The target is a bacterial Holliday junction endonuclease: MTRRRVVKHYLGIDPGKNGGLCVVDSNGTALECTRMPDGTARIIDWLLHARERYPNLVMIAELAQAMPKQGVTSTFRYARHFATFEVAAILLRTPYVEVRPAVWKKAMGLNQKKTDSIAACRRLFPTVELIPKGCRTEHDGIAEALLIAEWGRRKNL

The starting design is a 65-residue minibinder: ERRRVFSPSEREDLNELLRAIEGRGPWSEIERVMERIIDRLYKNSPARREVYLEPMRAFVRHRRR

Folding the sequences together gives this model.
């Protein structure tokens, strides 16, 4: 007896103030892309609303490398920003996967430069707007978040 | 890649925190439960404790609204 097919949604997360959040459905359609909301409270609010809008959501976050102790303030701020997504996944009981940049970039056929993410998104998601409202250029964080979400979809996470 | 899988004791801790928030007990009581949960989740990573407390406090404050 076949069980009913579960429709999944994939949230790609490029952590950091200049990062992004993108949701791709199980068919590969980008449903929402945004730059990182400003501050922990707004990130949490966004995640709560996303969880209501997108059934069976899977969160995929780019895993930050271990940081040297230089610039203690920036290291702590970045780590706390990344921790917001892990805490949210814990408390909302949402599936949560971490992926190193090299892993998803290799799987998505990217060169090592961040500008290649924008080119890949234009090929794979030609109708997606990569220029945030009020900006003049494509946003790298949105492009990376979109590819991370697509990577998760291709991995059937 | 790494999938987060919660143990039975970790799931029980999270249920306790959610019940404390829903019961709307005093903030000091909720903070005590939060700190205990973080200590258990990251017992092998004490350096991460302070990093995770602020996001968890922000989440609880948002949920109580």
């Amino acid at each position: 007896m076949t069980r009913r097919r579960v429709v999944k949604h994939y949230l790609g997360i490029d952590p950091g103030k200049n990062g992004g959040l993108c949701v791709v459905d199980s068919n590969g359609t980008a449903l929402e892309c945004t730059r990182m909301p400003d501050g922990t409270a707004r990130i949490i609010d966004w995640l709560l609303h996303a969880r209501e809008r997108y059934p069976n959501l899977v969160m995929i976050a780019e895993l930050a490398q271990a940081m040297p102790k230089q610039g203690v303030t920036s290291t702590f701020r970045y780590a706390r920003h990344f921790a917001t997504f892990e805490v949210a996944a814990i408390l909302l009981r949402t599936p949560y996967v971490e992926v190193r940049p090299a892993v998803w970039k290799k799987a998505m056929g990217l060169n090592q430069k961040k500008t290649d993410s924008i080119a890949a998104c234009r090929r794979l998601f030609p109708t997606v707007e990569l220029i945030p409202k009020g900006c003049r250029t494509e946003h790298d964080g949105i492009a990376e978040a979109l590819l991370i979400a697509e990577w998760g979809r291709r991995k059937n996470l | 890649e790494r999938r987060r899988v919660f143990s039975p004791s970790e799931r029980e801790d999270l249920n306790e925190l959610l019940r404390a928030i829903e019961g709307r007990g005093p903030w000091s009581e909720i903070e005590r439960v939060m700190e205990r949960i973080i200590d258990r989740l990251y017992k092998n990573s004490p350096a991460r404790r302070e990093v995770y407390l602020e996001p968890m406090r922000a989440f609880v404050r948002h949920r109580r609204r």

Every structure described here, and every gain, loss or lack of change in binding, is computed rather than measured.

The first mutant, H62G, removes a histidine side chain from binder helix 3. Its partners are unknown, because the starting design, the initial incumbent, cannot be placed reliably on the target. Predicted binding under H62G is impaired. The mutant cannot be placed either, though glycine's flexibility may destabilize the helix.

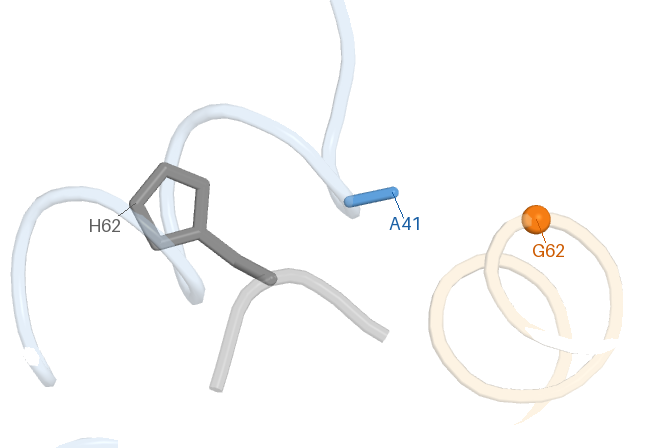
H62G near target Ala41, with the old binder laid onto the new pose, the old side chain in gray, the new residue in orange and the target in blue. Only one of the repeated predictions is pictured each time, with dashes for its possible hydrogen bonds; only those that persist from model to model count as bonds in the text.

E54P/P55L moves a proline one step earlier in helix 3, where neither original residue has assignable contacts. This form is predicted to grip the target about as tightly, and the incumbent stays. Its placement remains uncertain; relocating the proline may simply exchange one helical distortion for another.

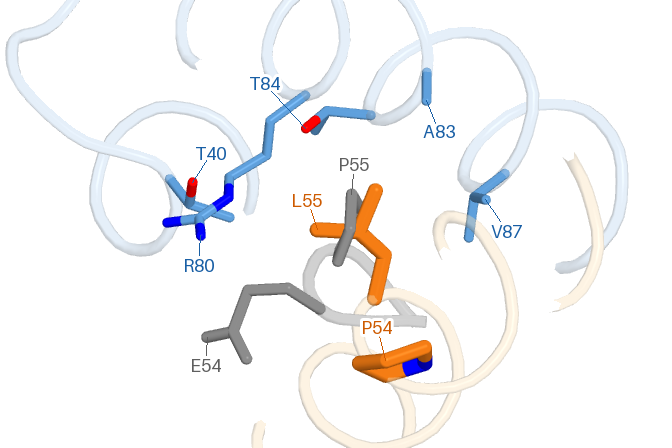
E54P/P55L beside target Thr40, Arg80, Ala83, Thr84 and Val87.

M56L/F59W puts a branched side chain and a larger ring at two hydrophobic helix 3 positions whose partners are undefined. Modelled binding after these swaps is weaker. No dependable complex emerges to explain the loss, and neither swap can be blamed alone.

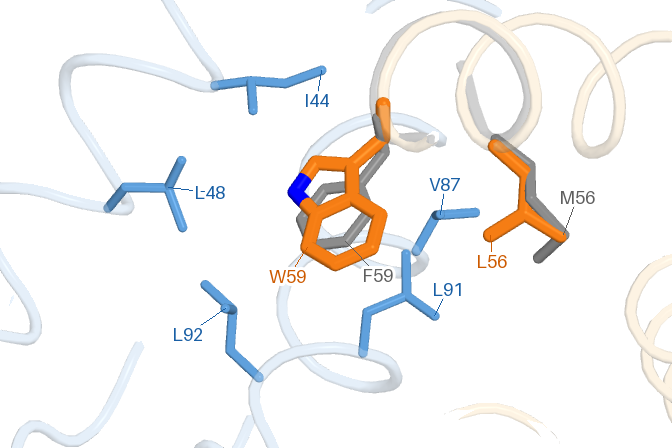
M56L/F59W with target Ile44, Leu48, Val87, Leu91 and Leu92.

R3T replaces an arginine of unknown contacts in the binder's N-terminal loop. The result is expected to bind about as tightly as the incumbent and is not retained. The mutant remains unplaced, and this charge seems to matter little here.

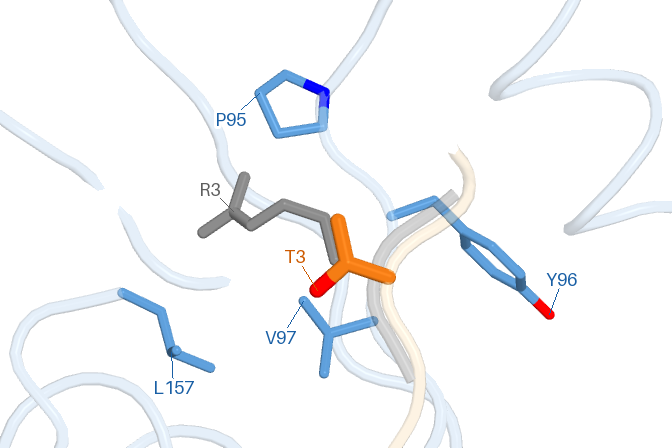
R3T alongside target Pro95, Tyr96, Val97 and Leu157.

L18W/H62R enlarges a helix 1 leucine and puts a long, positive side chain in place of the helix 3 histidine, neither having known partners. Predicted binding under the pair is impaired. With no settled binding mode, contacts cannot say why.

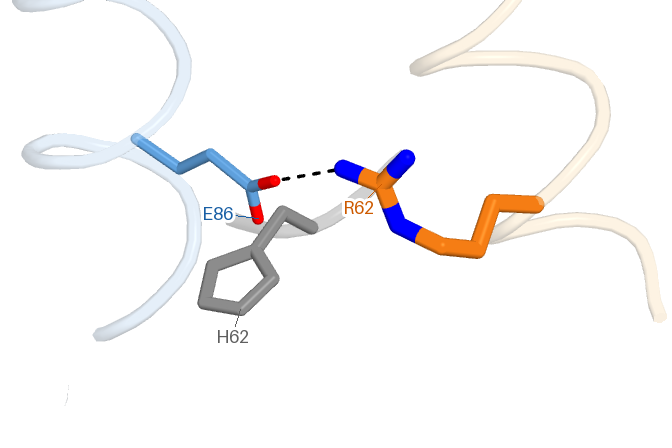
H62R near target Glu86, with the old binder laid onto the new pose.

R2K/R63Q alters arginines in the N-terminal loop and helix 3, again without defined contacts. This form is modelled to grip the target less tightly. It too lacks a reliable placement, and the loss of either guanidinium group could be responsible.

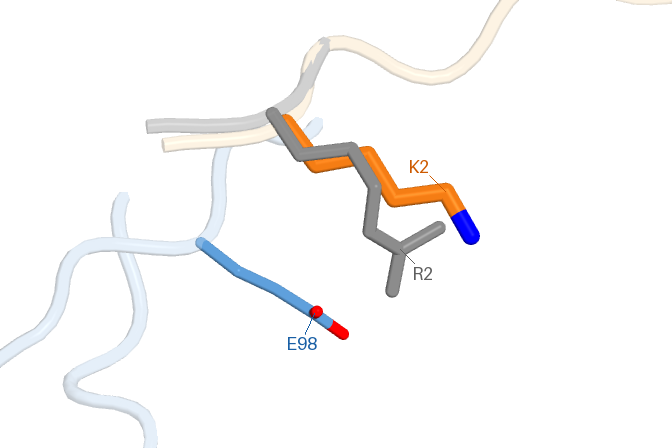
R2K beside target Glu98.

L17M exchanges a helix 1 leucine, its partners unresolved, for flexible methionine. Computed binding after the swap is about the same, so the starting design remains the incumbent. The complex is still uncertain, but similar size and hydrophobicity may explain the tolerance.

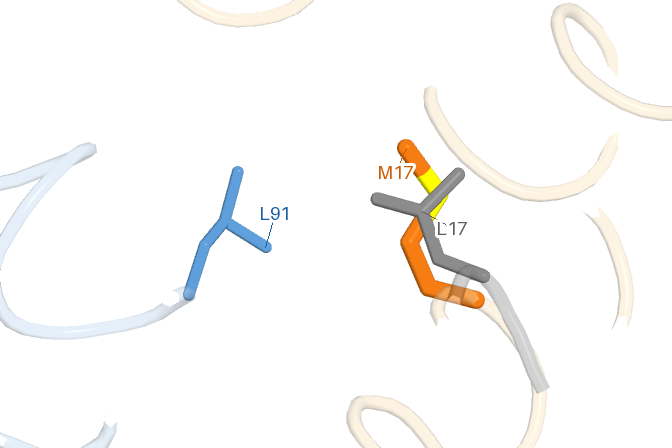
L17M near target Leu91.

R48K keeps the positive charge of a helix 3 arginine with no assignable contacts, while replacing its guanidinium with a compact amine. The result is predicted to be a far tighter binder and becomes the incumbent. The binder now adopts a credible position on the target, yet its Lys48 makes no persistent contact there. The benefit may be indirect, perhaps because arginine obstructs this arrangement.

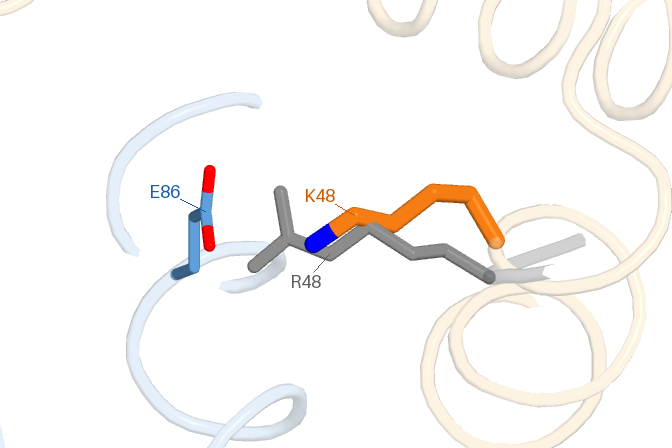
R48K with target Glu86.

A58M, made on the R48K design, lengthens a helix 3 alanine that grazes target Thr40 and Ile44. Predicted binding is essentially preserved, and the swap is not kept. The methionine rests against target Thr40 and binder Arg4 gains a backbone hydrogen bond with target Tyr96, while binder Glu50 loses its contacts with target Phe76 and Arg80. These changes may offset each other.

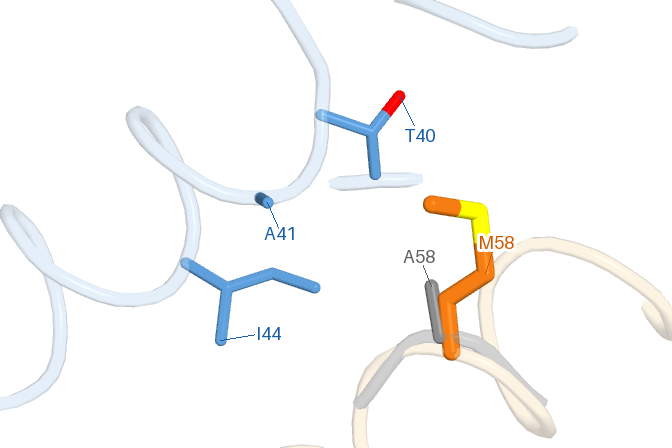
A58M beside target Thr40, Ala41 and Ile44.

F6H/L14F changes a loop phenylalanine lying against target Ile90 and a helix 1 leucine that meets target Leu91 and Arg93. This form is predicted to grip far less tightly, and its placement becomes unreliable. Polar histidine may suit the hydrophobic patch poorly, or the new phenylalanine may crowd it.

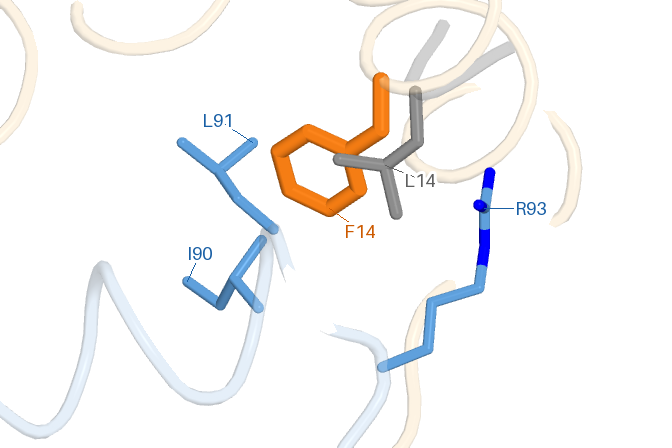
L14F with target Ile90, Leu91 and Arg93.

R2D reverses the charge of a loop arginine that holds target Glu98 through a salt bridge and a backbone hydrogen bond. Modelled binding after R2D is weaker. The aspartate loses both links and only brushes target Tyr96. Elsewhere, binder Tyr52 gains contact with target Val87 and binder Glu50 loses its hydrogen bond to target Arg80, but repulsion from target Glu98 is the likelier cause.

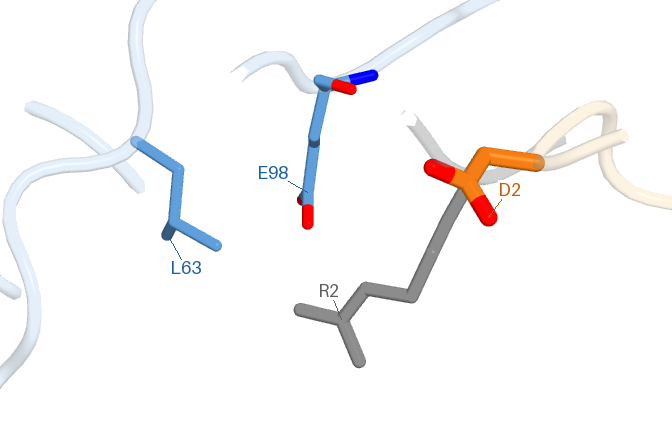
R2D near target Leu63 and Glu98.

R11F puts an aromatic ring in place of a helix 1 arginine that scarcely reaches target Arg93. The result is computed to be a far looser binder than the incumbent. Phenylalanine makes the same marginal contact, so the interface does not explain the loss; the arginine may instead support the binder's own fold.

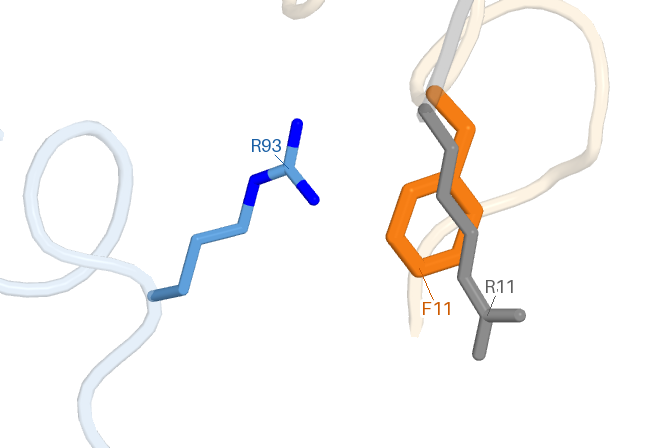
R11F beside target Arg93.

E1D/R65E shortens the N-terminal glutamate, which lies against target Val97 and Trp151, and reverses the charge of the C-terminal arginine, which has no lasting target contact. Predicted binding under the pair is impaired. Binder Asp1 trades that packing for a backbone hydrogen bond with target Glu98, binder Glu65 stays unengaged, and binder Glu50 loses its bond to target Arg80. Either the lost packing or the added negative charge could contribute.

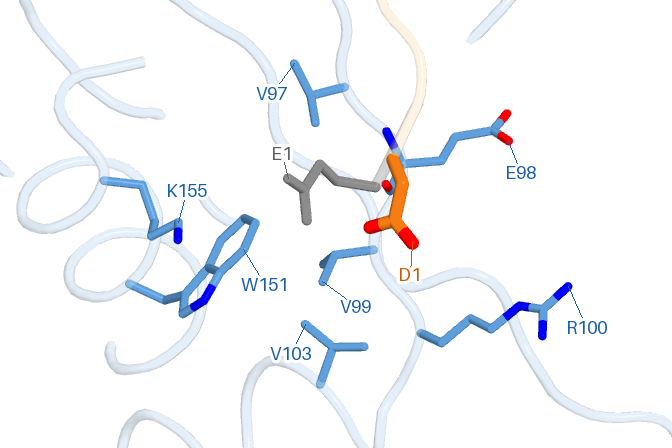
E1D among target residues including Val97, Glu98, Trp151 and Lys155.

L17F enlarges the helix 1 leucine that lightly touches target Leu91. This form is expected to grip far less tightly, and it has no well-defined position on the target. Since methionine is tolerated here, albeit in the starting design, the ring's rigid bulk may be the difficulty.

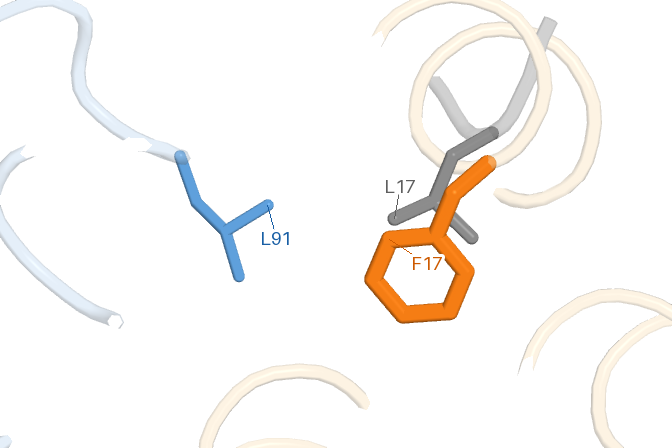
L17F near target Leu91.

P55W/F59M alters two helix 3 residues: the proline sits against target Arg80, Ala83 and Thr84, and the phenylalanine among target Ile44, Leu48, Ala88, Leu91 and Leu92. Predicted binding after the pair is far weaker, and the complex loses definition. Tryptophan may be too large for the close approach of the helices, or methionine may fill the hydrophobic pocket poorly.

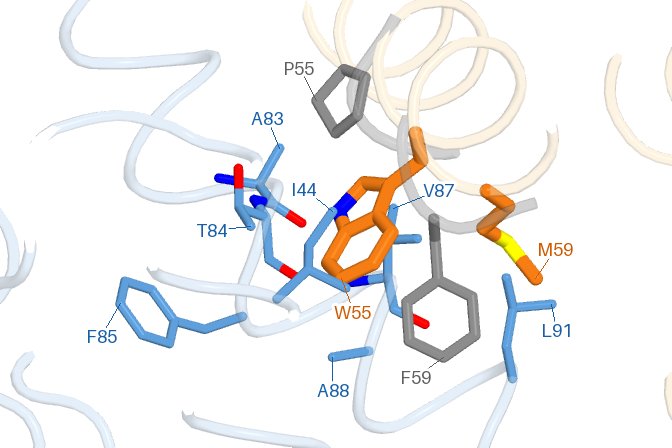
P55W/F59M laid onto the earlier design's pose, with target residues including Ile44, Ala83, Thr84, Val87 and Leu91.

P55A changes only that proline, with its contacts to target Arg80, Ala83 and Thr84. The result is predicted to be a tighter binder and becomes the incumbent, now R48K/P55A. The alanine nestles against target Ala83 and Val87, although binder Glu50 gives up target Phe76 and Arg80. Alanine probably helps by restoring a backbone amide hydrogen to the helix while staying small; leucine and tryptophan, each tried with another swap, bring no gain.

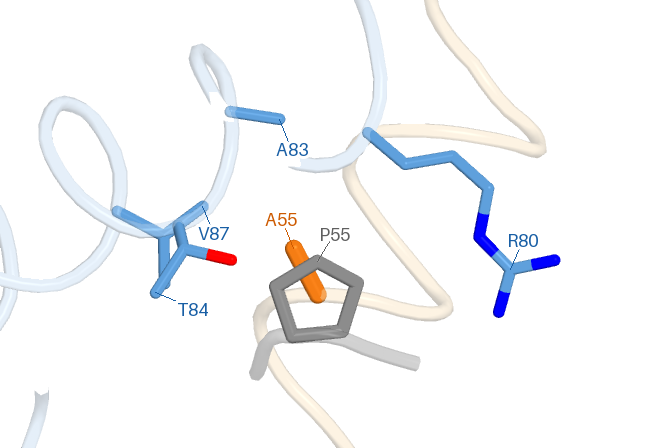
P55A with target Arg80, Ala83, Thr84 and Val87.

R4L/A58D replaces a loop arginine that forms a salt bridge with target Glu86 and leans on target Ile90, along with the helix 3 alanine that skims target Thr40 and Ile44. Predicted binding under the pair is improved, and both swaps join the incumbent. Binder Leu4 lies against target Ile90 and Tyr96 and forms a backbone hydrogen bond with the latter, while binder Asp58 makes a salt bridge with target Arg80. Binder Arg2 takes over the pairing with target Glu86, and the loop gains packing on target Val97 and Glu98, though binder Leu41 leaves target Ile90. A better-seated loop and the new charge pair are both plausible causes, and neither swap is tested alone.

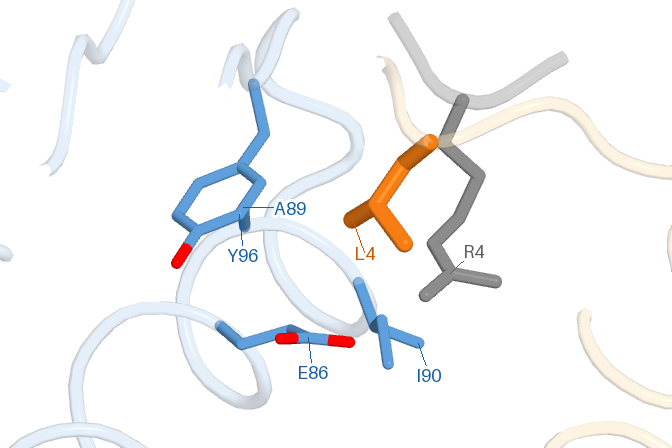
R4L beside target Glu86, Ala89, Ile90 and Tyr96.

H62F makes a nonpolar ring of the helix 3 histidine that rests on target Ala41 and Ile44 and hydrogen-bonds to target Asp45. This form is modelled to grip far less tightly. Phenylalanine touches all three and target Leu48 too, but cannot form the hydrogen bond, and binder Lys48 and Tyr52 both lose contact with target Met67. Covering a carboxylate without offering it a partner probably costs more than the extra packing returns.

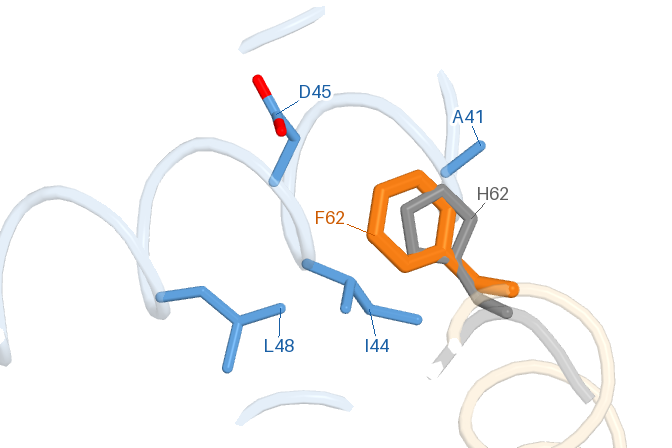
H62F with target Ala41, Ile44, Asp45 and Leu48.

Y52L removes a helix 3 tyrosine that contacts target Met67, Ala83 and Glu86 and hydrogen-bonds to that glutamate. Computed binding after Y52L is far weaker, and the binder can no longer be placed with confidence. Leucine lacks both the ring's reach and its hydroxyl, either of which may be needed.

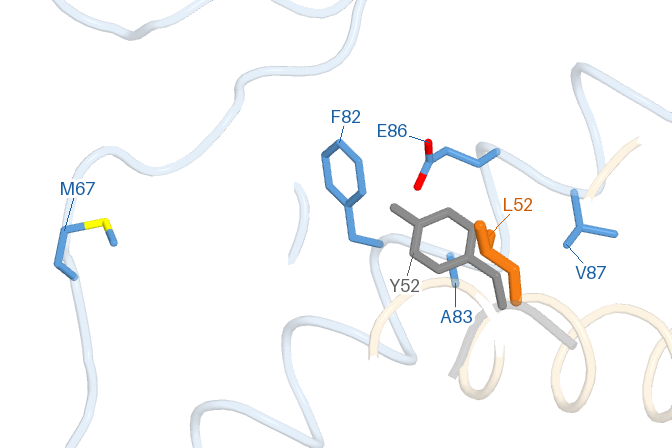
Y52L among target Met67, Phe82, Ala83, Glu86 and Val87.

The best design overall carries R4L/R48K/P55A/A58D, has a confidently modelled interface, and is predicted to bind far more tightly than the start: ERRLVFSPSEREDLNELLRAIEGRGPWSEIERVMERIIDRLYKNSPAKREVYLEAMRDFVRHRRR

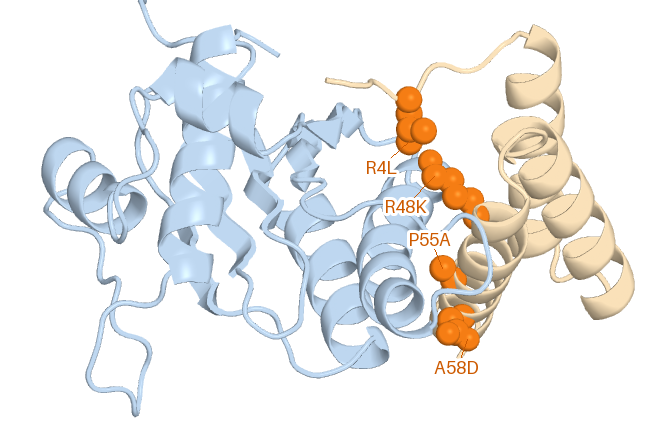
The whole final complex, with the target in pale blue, the binder in pale orange and the side chains that differ from the start as orange spheres.

Against this target, the predictions favor a binder that lays helix 3 across a hydrophobic helical surface while satisfying the charges around it. Binder position 55 suits a small, helix-forming residue against target Ala83 and Val87. Binder Met56 covers target Val87 and Leu91, and binder Phe59 sits among target Ile44, Ala88, Leu91 and Leu92. Rings that also hydrogen-bond are preferred on either side, with binder Tyr52 meeting target Glu86 and binder His62 meeting target Asp45. Lysine is strongly favored over arginine at binder position 48, where it touches target Met67 in the final model.

The predictions also favor an N-terminal loop whose backbone pairs with the target strand at Tyr96 and Glu98, with binder Arg2 bridging target Glu86 and Glu98. Hydrophobic Leu4 and acidic Asp58 in the binder, the latter facing target Arg80, are supported as a pair. The changes to avoid in the binder are an acid at position 2, phenylalanine at 11, 17 or 62, glycine at 62 and leucine at 52. On the less direct evidence of paired swaps, binder Phe6, Leu14 and Phe59 are also best left intact, and position 55 kept free of tryptophan.